# Mutating an antibody against a Flammeovirga DUF2384 protein

The target is a DUF2384 domain-containing protein from Flammeovirga.

Target sequence: MIIESEFKIRSRKKNVYSFEDIGIHWENDFDIVNIINESTAPITIVEYIIKLYNFSTKDYDKFFNIKYTTYKDRKNKNEKANHHILSNAIALKEIYDLGLSTFGDKDKFMHWLGKKNIAMGGTSPKDILHTDSGRNIVLETLHRIEYGMFA

Starting antibody Fv, numbered sequentially along each chain: VH: EVQLVESGGGLVQPGGSLRLSCVASGLTFSNSASSWVRQAPGKGLEWVSAILSPGDYTYYSDSVKGRFTISRDSSMNTLYLQMDSLRVEDTAVYFCARIVKKRRRRRRGRRRYDFYWGQGTLVTVSS VL: QSVVTQPPSVSAAPGQKVTISCSGGSFNNEDVYISWYQQLPGTAPKLLIYDNNQRPSGIPDRFSGSKSGTSATLDITGLQTGDEADYYCGTFDVLTFTGVFGGGTKLTVL

The predicted pose of the binder on its target:
Amino acid sequence: MIIESEFKIRSRKKNVYSFEDIGIHWENDFDIVNIINESTAPITIVEYIIKLYNFSTKDYDKFFNIKYTTYKDRKNKNEKANHHILSNAIALKEIYDLGLSTFGDKDKFMHWLGKKNIAMGGTSPKDILHTDSGRNIVLETLHRIEYGMFA
Amino acid sequence: EVQLVESGGGLVQPGGSLRLSCVASGLTFSNSASSWVRQAPGKGLEWVSAILSPGDYTYYSDSVKGRFTISRDSSMNTLYLQMDSLRVEDTAVYFCARIVKKRRRRRRGRRRYDFYWGQGTLVTVSS
Amino acid sequence: QSVVTQPPSVSAAPGQKVTISCSGGSFNNEDVYISWYQQLPGTAPKLLIYDNNQRPSGIPDRFSGSKSGTSATLDITGLQTGDEADYYCGTFDVLTFTGVFGGGTKLTVL
């Protein structure tokens, strides 16, 4: 059993969020700033997010402004993710982790993600995740769900 | 260990203003939801307002919307309720409440919460 | 905007079981969660149940909650004279994202 005080010692294994397949880690806002401005994340971060959400090849363009064929070419050349791609990937990873935490179950979160929702004007959370405004709405809604049970 | 202490209640005339404070002691309240709940004399509980952290999303009951403002300081140790254009029906004991997410004992384990209530501060709106 | 309804009072003898009901039209929604609060005379409310049926640390298992259809219940077994209090159910209204309490139920232990 790991106690709360052990989490405060900055153990990357306990309280670190990461893209495990590509070795990118963060705990705090300084880490995120460093990752975006100075980190050389590989372009495969795009595919990591697509797989995490069970998105399709159309979603490469929708979420990252990269057609799938262009992605494959850049992957074969071992290219890096630009700041826009990396910023979007981090935002989507944090939403994924919050959603998983909120629902406690990947299948429940994925179901909610695809379900039309009156709080989102009758669209699904998935349909608006590709924009900054939509991600903010999804984040607010997840927080509302998580704390609404305690009013 | 952890206490929430409300202050700023008192007697005020209709149309007046008060600012309530709720000071937390014993720990920092990052990743929390904070709310004000009121109880008129001899009546039930009525939710007034909430603020969520992170994001500082604010919410108000219809009875206070446009008149009351919830806020917190940057340290998240103090919660405020600015009450303007007070009415007789705002007379109540005002409680602050806070729900704090605890760190998981395991990365994917069930999230646990701590719950805190203050003892309340009386606001009386009377001519 | 939601209306949450509770009976105004219930009573039972020490050692018995009592059930306090709470109803609301929004309770059918799987995104709606019920909480229960105990308020002893002259004190602040105390959380007994959250997330429909979960007990916070320190709440004995003789308190239990459930939700089904448009109804939720708080069950208290092994009643003690110290359980005499007002009991409130609460939830968020998902359309307005505002907190809603029931009107409260006074429990008298005879």

All structures and effects here come from a prediction model, with no binding measured.

## Heavy-chain K101F, light-chain F92Y

What happens when CDR-H3 and CDR-L3 each take a new aromatic residue? The design is a poorer predicted binder than its parent, the starting antibody. Heavy-chain Lys101 forms a salt bridge with the target's Glu146, which phenylalanine cannot replace, while light-chain Phe92 lies against the target's Gly148 and Ala151. Losing the charge pair may be the cost, but the new pose is too uncertain to tell.

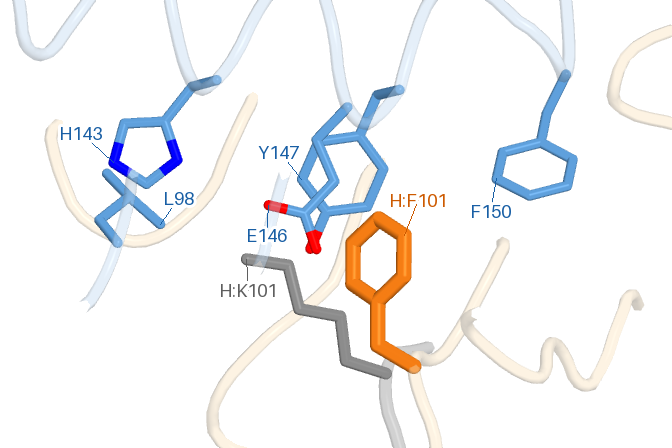
Heavy-chain K101F, overlaid on the parent's pose near target Glu146, with the old side chain gray, the new orange and target residues blue. The close-ups each come from a single predicted structure, whose polar contacts are dashed; only those that persist from model to model count as bonds in the text.

## Light-chain E30Q/T91Y

How does the light chain take these two mutations? Predicted binding is essentially unchanged, so the parent stays. Light-chain Glu30 only grazes the target's His111 and Lys115, and Thr91 its Gly148. The pose moves and neither replacement keeps a steady contact, suggesting there is little to lose here.

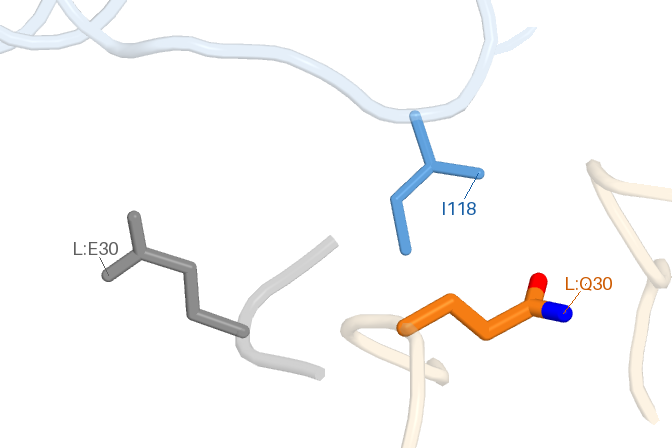
Light-chain E30Q near target Ile118, with the parent overlaid on the new pose.

## Heavy-chain Y57F, light-chain F92V

What comes of trimming two aromatic side chains? The design is a comparable predicted binder and is set aside. Heavy-chain Phe57 keeps tyrosine's contact with the target's Glu140 and adds Asn136, Leu139 and His143. Light-chain Val92 meets the target's Gly148, Met149 and Phe150. The shifted pose brings new hydrogen bonds but breaks heavy-chain Arg111's salt bridge to target Glu146, so gains and losses may cancel.

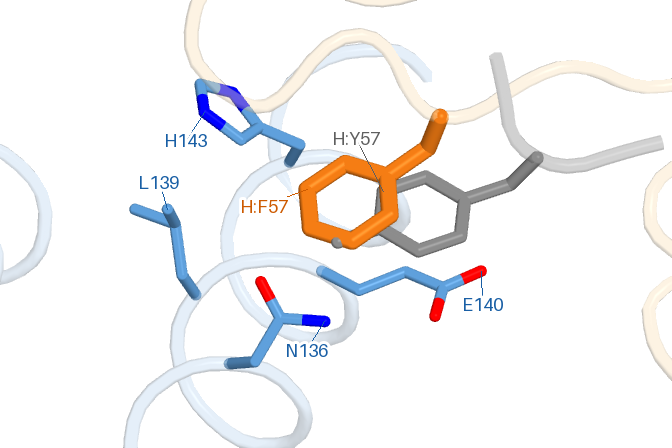
Heavy-chain Y57F with target Asn136, Leu139, Glu140 and His143.

## Heavy-chain I99H/Y113F

How does CDR-H3 fare with an added imidazole and one hydroxyl fewer? This pair makes a better predicted binder, which becomes the parent. Heavy-chain His99, like isoleucine, rests against the target's Tyr147 and Phe150. Phe113 loses tyrosine's hydrogen bond to target Glu146 but touches both that residue and Phe150.

As the pose shifts, light-chain Asp31 gains a salt bridge to target Lys115, and light-chain Ser35 and Asp51 hydrogen-bond to the backbone of target Ala151 and Met149, respectively. This reseating may explain the gain, though neither mutation is tested alone.

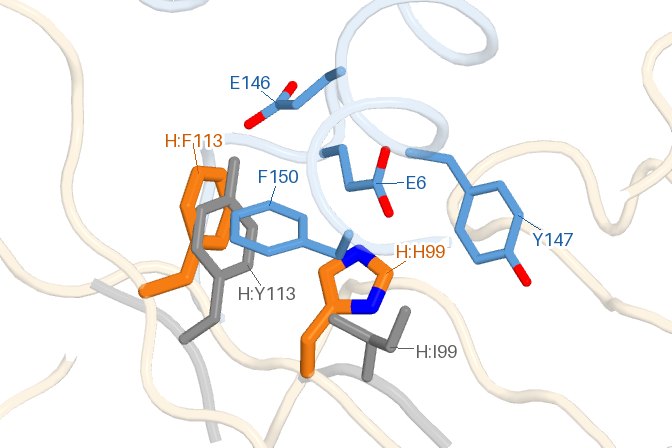
Heavy-chain I99H/Y113F with target Glu146, Tyr147 and Phe150.

## Heavy-chain T28N/K101N

What do asparagines do in CDR-H1 and CDR-H3? The result is a poorer predicted binder, with no reliable pose. Heavy-chain Thr28 has no steady contact, so suspicion falls on Lys101: asparagine is polar but lacks the reach and charge to pair with the target's Glu146.

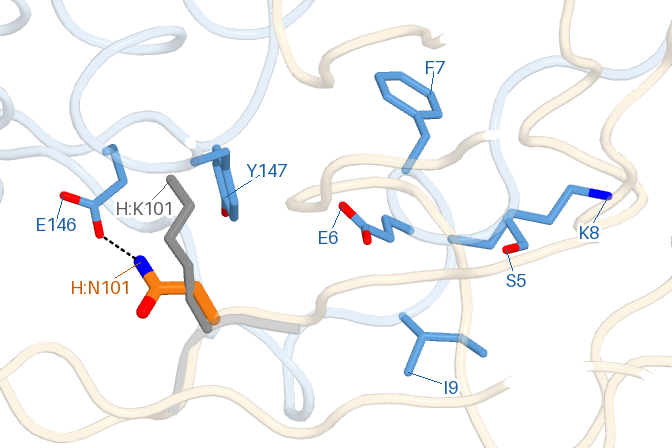
Heavy-chain K101N with target residues including Glu146 and Tyr147.

## Heavy-chain K101T/R108S

What if two basic CDR-H3 residues become small and neutral? The design is a far poorer predicted binder, and its placement is uncertain. Heavy-chain Arg108 merely brushes the target's Gly104, whereas Lys101 supplies the bridge to Glu146. Aromatic, amide and hydroxyl replacements of this lysine all accompany losses, pointing to its charge, although each comes with a second mutation.

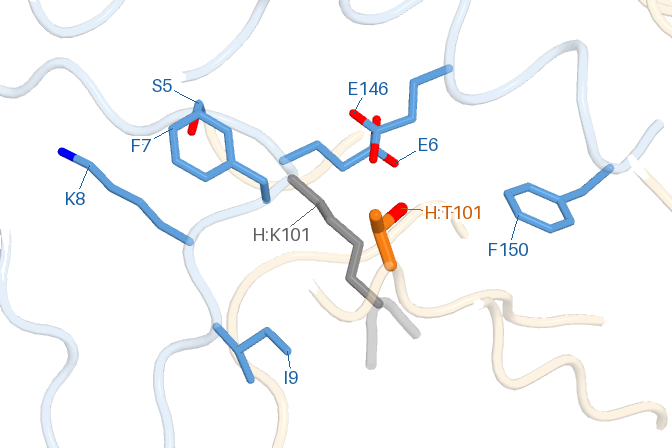
Heavy-chain K101T, overlaid on the parent's pose near target Glu146 and Phe150.

## Heavy-chain S53N/Y59A

How does CDR-H2 respond to this pair? A far poorer predicted binder results, without a dependable pose. Heavy-chain Ser53 scarcely meets the target's His143, but Tyr59 hydrogen-bonds to Glu140 and lies against Arg144. Alanine removes both ring and hydroxyl, making it the likelier cause.

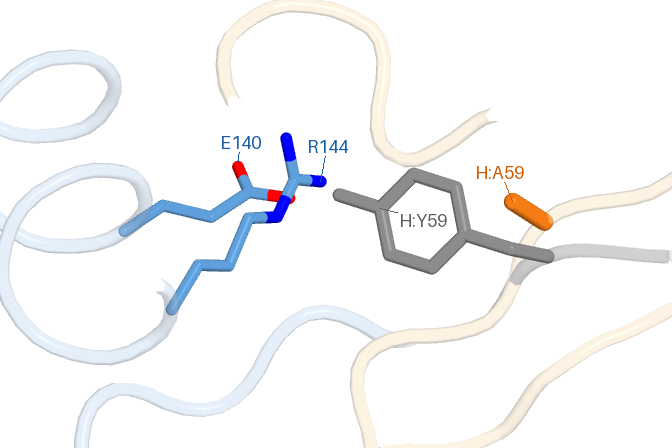
Heavy-chain Y59A with target Glu140 and Arg144.

## Heavy-chain G109N, light-chain Y50I

What follows from changing a loop glycine and a framework tyrosine? The design is a poorer predicted binder, so the parent stands. Heavy-chain Gly109 makes a backbone hydrogen bond with the target's Gly104, and light-chain Tyr50 sits against its Phe150. Asparagine may restrict the loop, or isoleucine may be a poor substitute for the ring; the uncertain pose cannot decide between them.

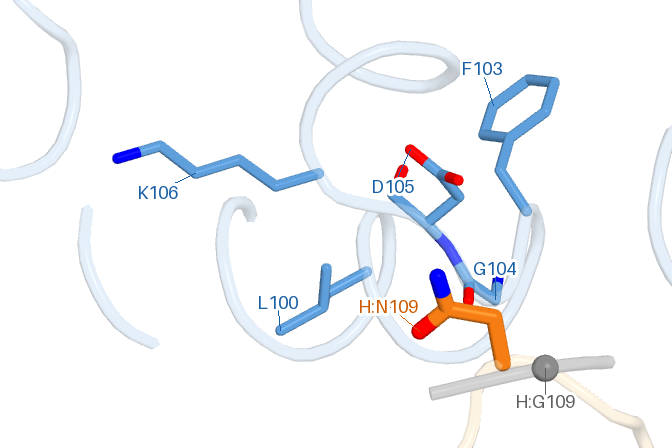
Heavy-chain G109N, overlaid on the parent's pose near target Phe103, Gly104 and Asp105.

## Heavy-chain F115V, light-chain F92V

What is the effect of turning two phenylalanines into valines? They yield a better predicted binder, and both carry forward. Heavy-chain Val115 nearly lets go of the target's Phe150, while light-chain Val92 keeps Gly148 and adds Tyr147 in a shifted pose. Less bulk may let the target's C-terminal end settle between the chains. F92V brings no gain in its earlier pairing, so its effect may depend on context.

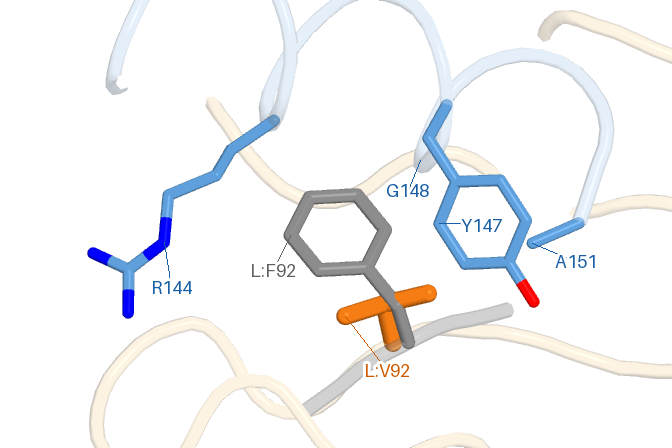
Light-chain F92V with target Arg144, Tyr147, Gly148 and Ala151.

## Heavy-chain Y57H, light-chain D31W

Where do histidine in CDR-H2 and tryptophan in CDR-L1 lead? The design is neither a better nor a poorer predicted binder, and is dropped. Heavy-chain His57 keeps the contact with target Glu140. Light-chain Trp31 trades the salt bridge to target Lys115 for packing against Phe103, His111, Trp112 and Lys115. Heavy-chain Tyr59 also loses its hydrogen bonds, so the added surface may only offset lost polar contacts.

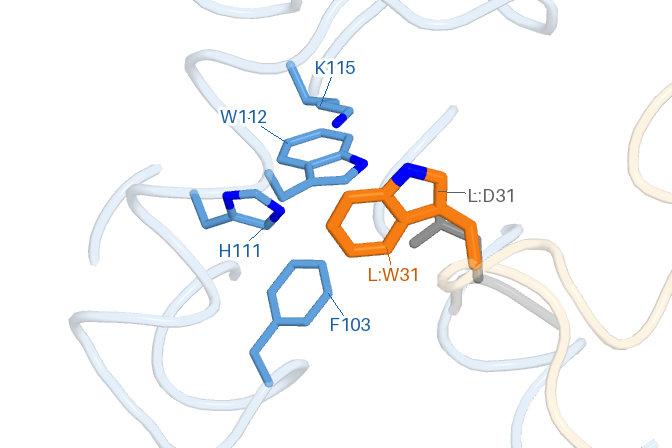
Light-chain D31W with target Phe103, His111, Trp112 and Lys115.

## Heavy-chain G55R/D114E

What do an added arginine and a longer acid do? The outcome is a better predicted binder, the new parent. Heavy-chain Gly55 has no steady contact, but arginine reaches the target's Leu139, and the pose shifts so that heavy-chain Tyr57 takes over from Pro54 against target His143. Heavy-chain Glu114 loses aspartate's faint touch on target Phe150. Arginine's reach is the more visible explanation, though the two mutations are not separated.

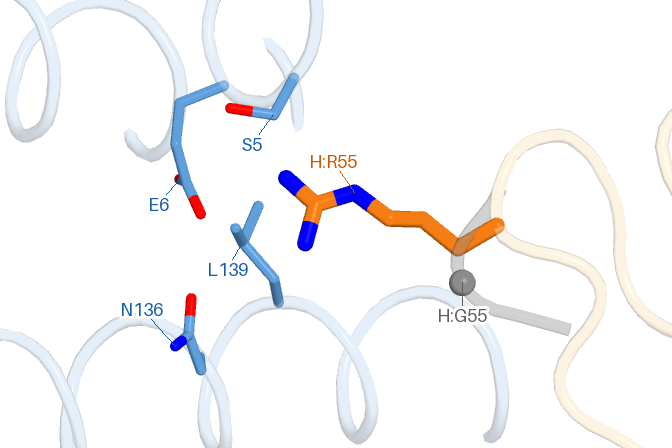
Heavy-chain G55R with target residues including Asn136 and Leu139.

## Light-chain Y33I/G99V

How do two branched side chains suit the light chain? Predicted binding holds level, and the parent is retained. Light-chain Ile33 covers the target's Gly148 and Met149 as tyrosine does, suggesting a ring is optional there. Light-chain Val99 just grazes target Tyr147, where glycine has no steady contact. Contacts rearrange elsewhere without net benefit.

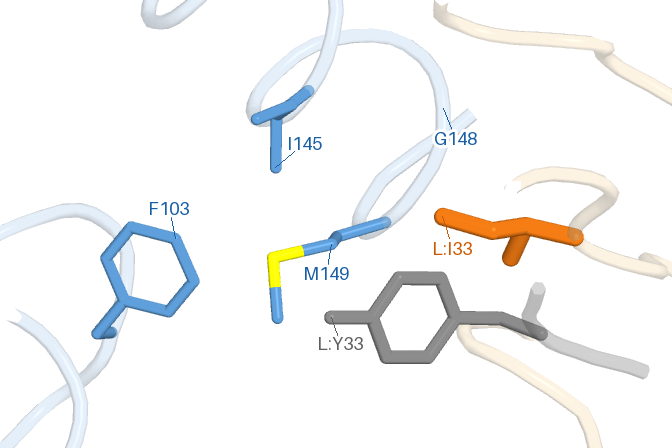
Light-chain Y33I with target Ile145, Gly148 and Met149.

## Light-chain L95I/G99V

What happens when G99V is paired with a leucine-to-isoleucine swap? This design is a better predicted binder and replaces the parent. Light-chain Leu95 touches the target's Ile118; isoleucine instead meets Ala119 and hydrogen-bonds through its backbone to Arg144. Heavy-chain Ser53 also gains a backbone hydrogen bond to target His143. Light-chain Val99 again makes only slight contact, so Ile95 looks the likelier contributor, without being isolated.

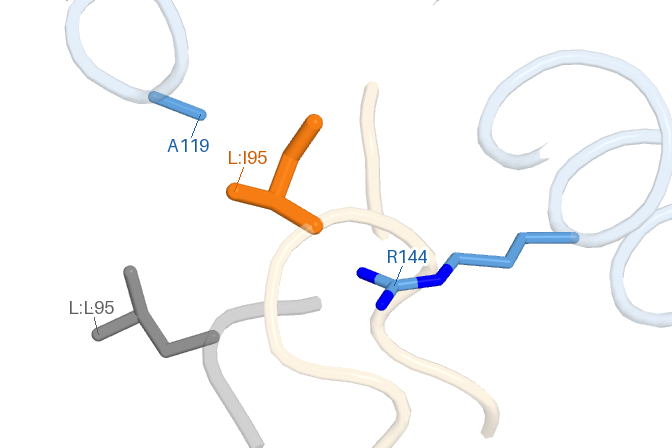
Light-chain L95I near target Ala119 and Arg144, with the parent overlaid on the new pose.

## Light-chain V94L/F97Y

How does CDR-L3 handle an extra methylene and an extra hydroxyl? Together they give a far poorer predicted binder. Light-chain Val94 lies against the target's Arg144 and Ile145, but leucine only brushes Ala119. Light-chain Tyr97 hydrogen-bonds to the backbone of target Arg144 and Gly148, yet loses phenylalanine's contact with Tyr147.

In the shifted pose, heavy-chain Trp47, Ala50 and Leu52 also lose target Tyr147. New hydrogen bonds, including several from CDR-H3, apparently cannot compensate for dismantling the pocket around that ring.

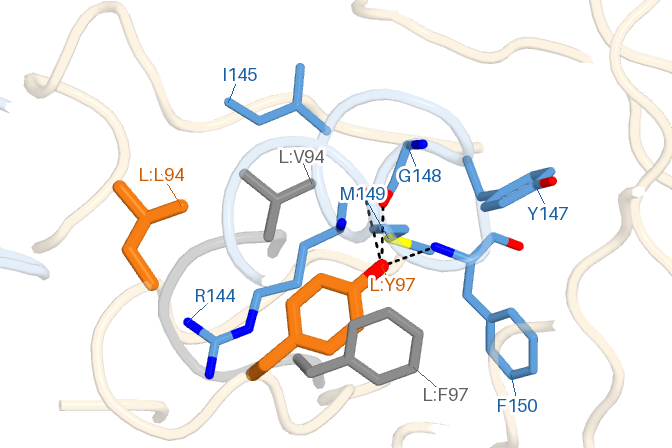
Light-chain V94L/F97Y with target Arg144, Ile145, Tyr147 and Gly148.

## Heavy-chain S53L, light-chain Y50F

What does removing a hydroxyl from each chain do? The design is a similar predicted binder and is not kept. Heavy-chain Leu53 loses the backbone hydrogen bond to target His143, perhaps offset by new CDR-H3 contacts with target Gly104. Light-chain Phe50 preserves the packing against target Phe150.

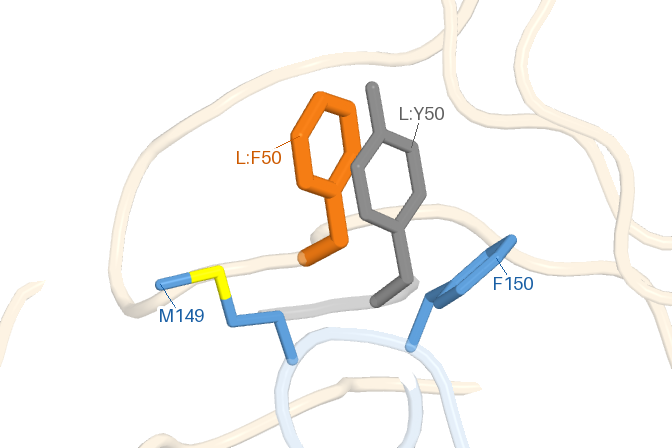
Light-chain Y50F with target Met149 and Phe150.

## Heavy-chain F29L, light-chain Y50F

How does Y50F fare beside a CDR-H1 mutation? Again predicted binding hardly moves, leaving the parent in place. Neither phenylalanine nor leucine at heavy-chain position 29 steadily touches the target, and light-chain Phe50 still meets target Phe150. Set beside Y50I, this suggests that the ring matters more than its hydroxyl.

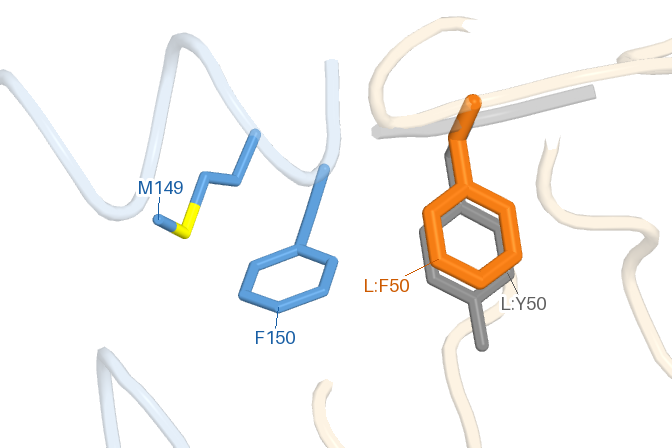
Light-chain Y50F with nearby target Met149 and Phe150.

## What this target wants from a binder

The best design carries heavy-chain G55R/I99H/Y113F/D114E/F115V and light-chain F92V/L95I/G99V. It is a far better predicted binder than the starting antibody, with a confidently modelled interface.

Its sequence: VH: EVQLVESGGGLVQPGGSLRLSCVASGLTFSNSASSWVRQAPGKGLEWVSAILSPRDYTYYSDSVKGRFTISRDSSMNTLYLQMDSLRVEDTAVYFCARHVKKRRRRRRGRRRFEVYWGQGTLVTVSS VL: QSVVTQPPSVSAAPGQKVTISCSGGSFNNEDVYISWYQQLPGTAPKLLIYDNNQRPSGIPDRFSGSKSGTSATLDITGLQTGDEADYYCGTVDVITFTVVFGGGTKLTVL

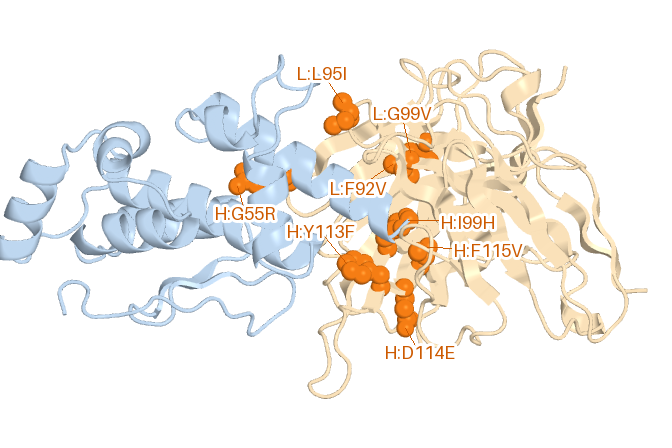
The final complex, with the target pale blue, the antibody pale orange and side chains that differ from the start as orange spheres.

The predictions favor enclosing the target's C-terminal end between both chains. Target Tyr147 sits in a largely nonpolar pocket of heavy-chain Ala33, Ala50, Leu52 and His99 and light-chain Val92 and Phe97, with a hydrogen bond to heavy-chain Trp47. Target Phe150 suits aromatic partners at heavy-chain 113 and light-chain 50. Compact, branched residues at light-chain 94 and 95 fit beside target Arg144.

Around this core, the predictions favor complementary polar groups: heavy-chain Lys101 for target Glu146, Tyr59 for Glu140 and Arg144, and Arg55, which in the final model forms salt bridges with target Asp29 and Glu94.

They disfavor neutralizing heavy-chain Lys101, truncating heavy-chain Tyr59, removing the ring at light-chain 50, or enlarging light-chain 94 and 97 together, though each warning rests on paired mutations. Extra contacts alone often bring no predicted gain, and are a poor trade when they unseat target Tyr147.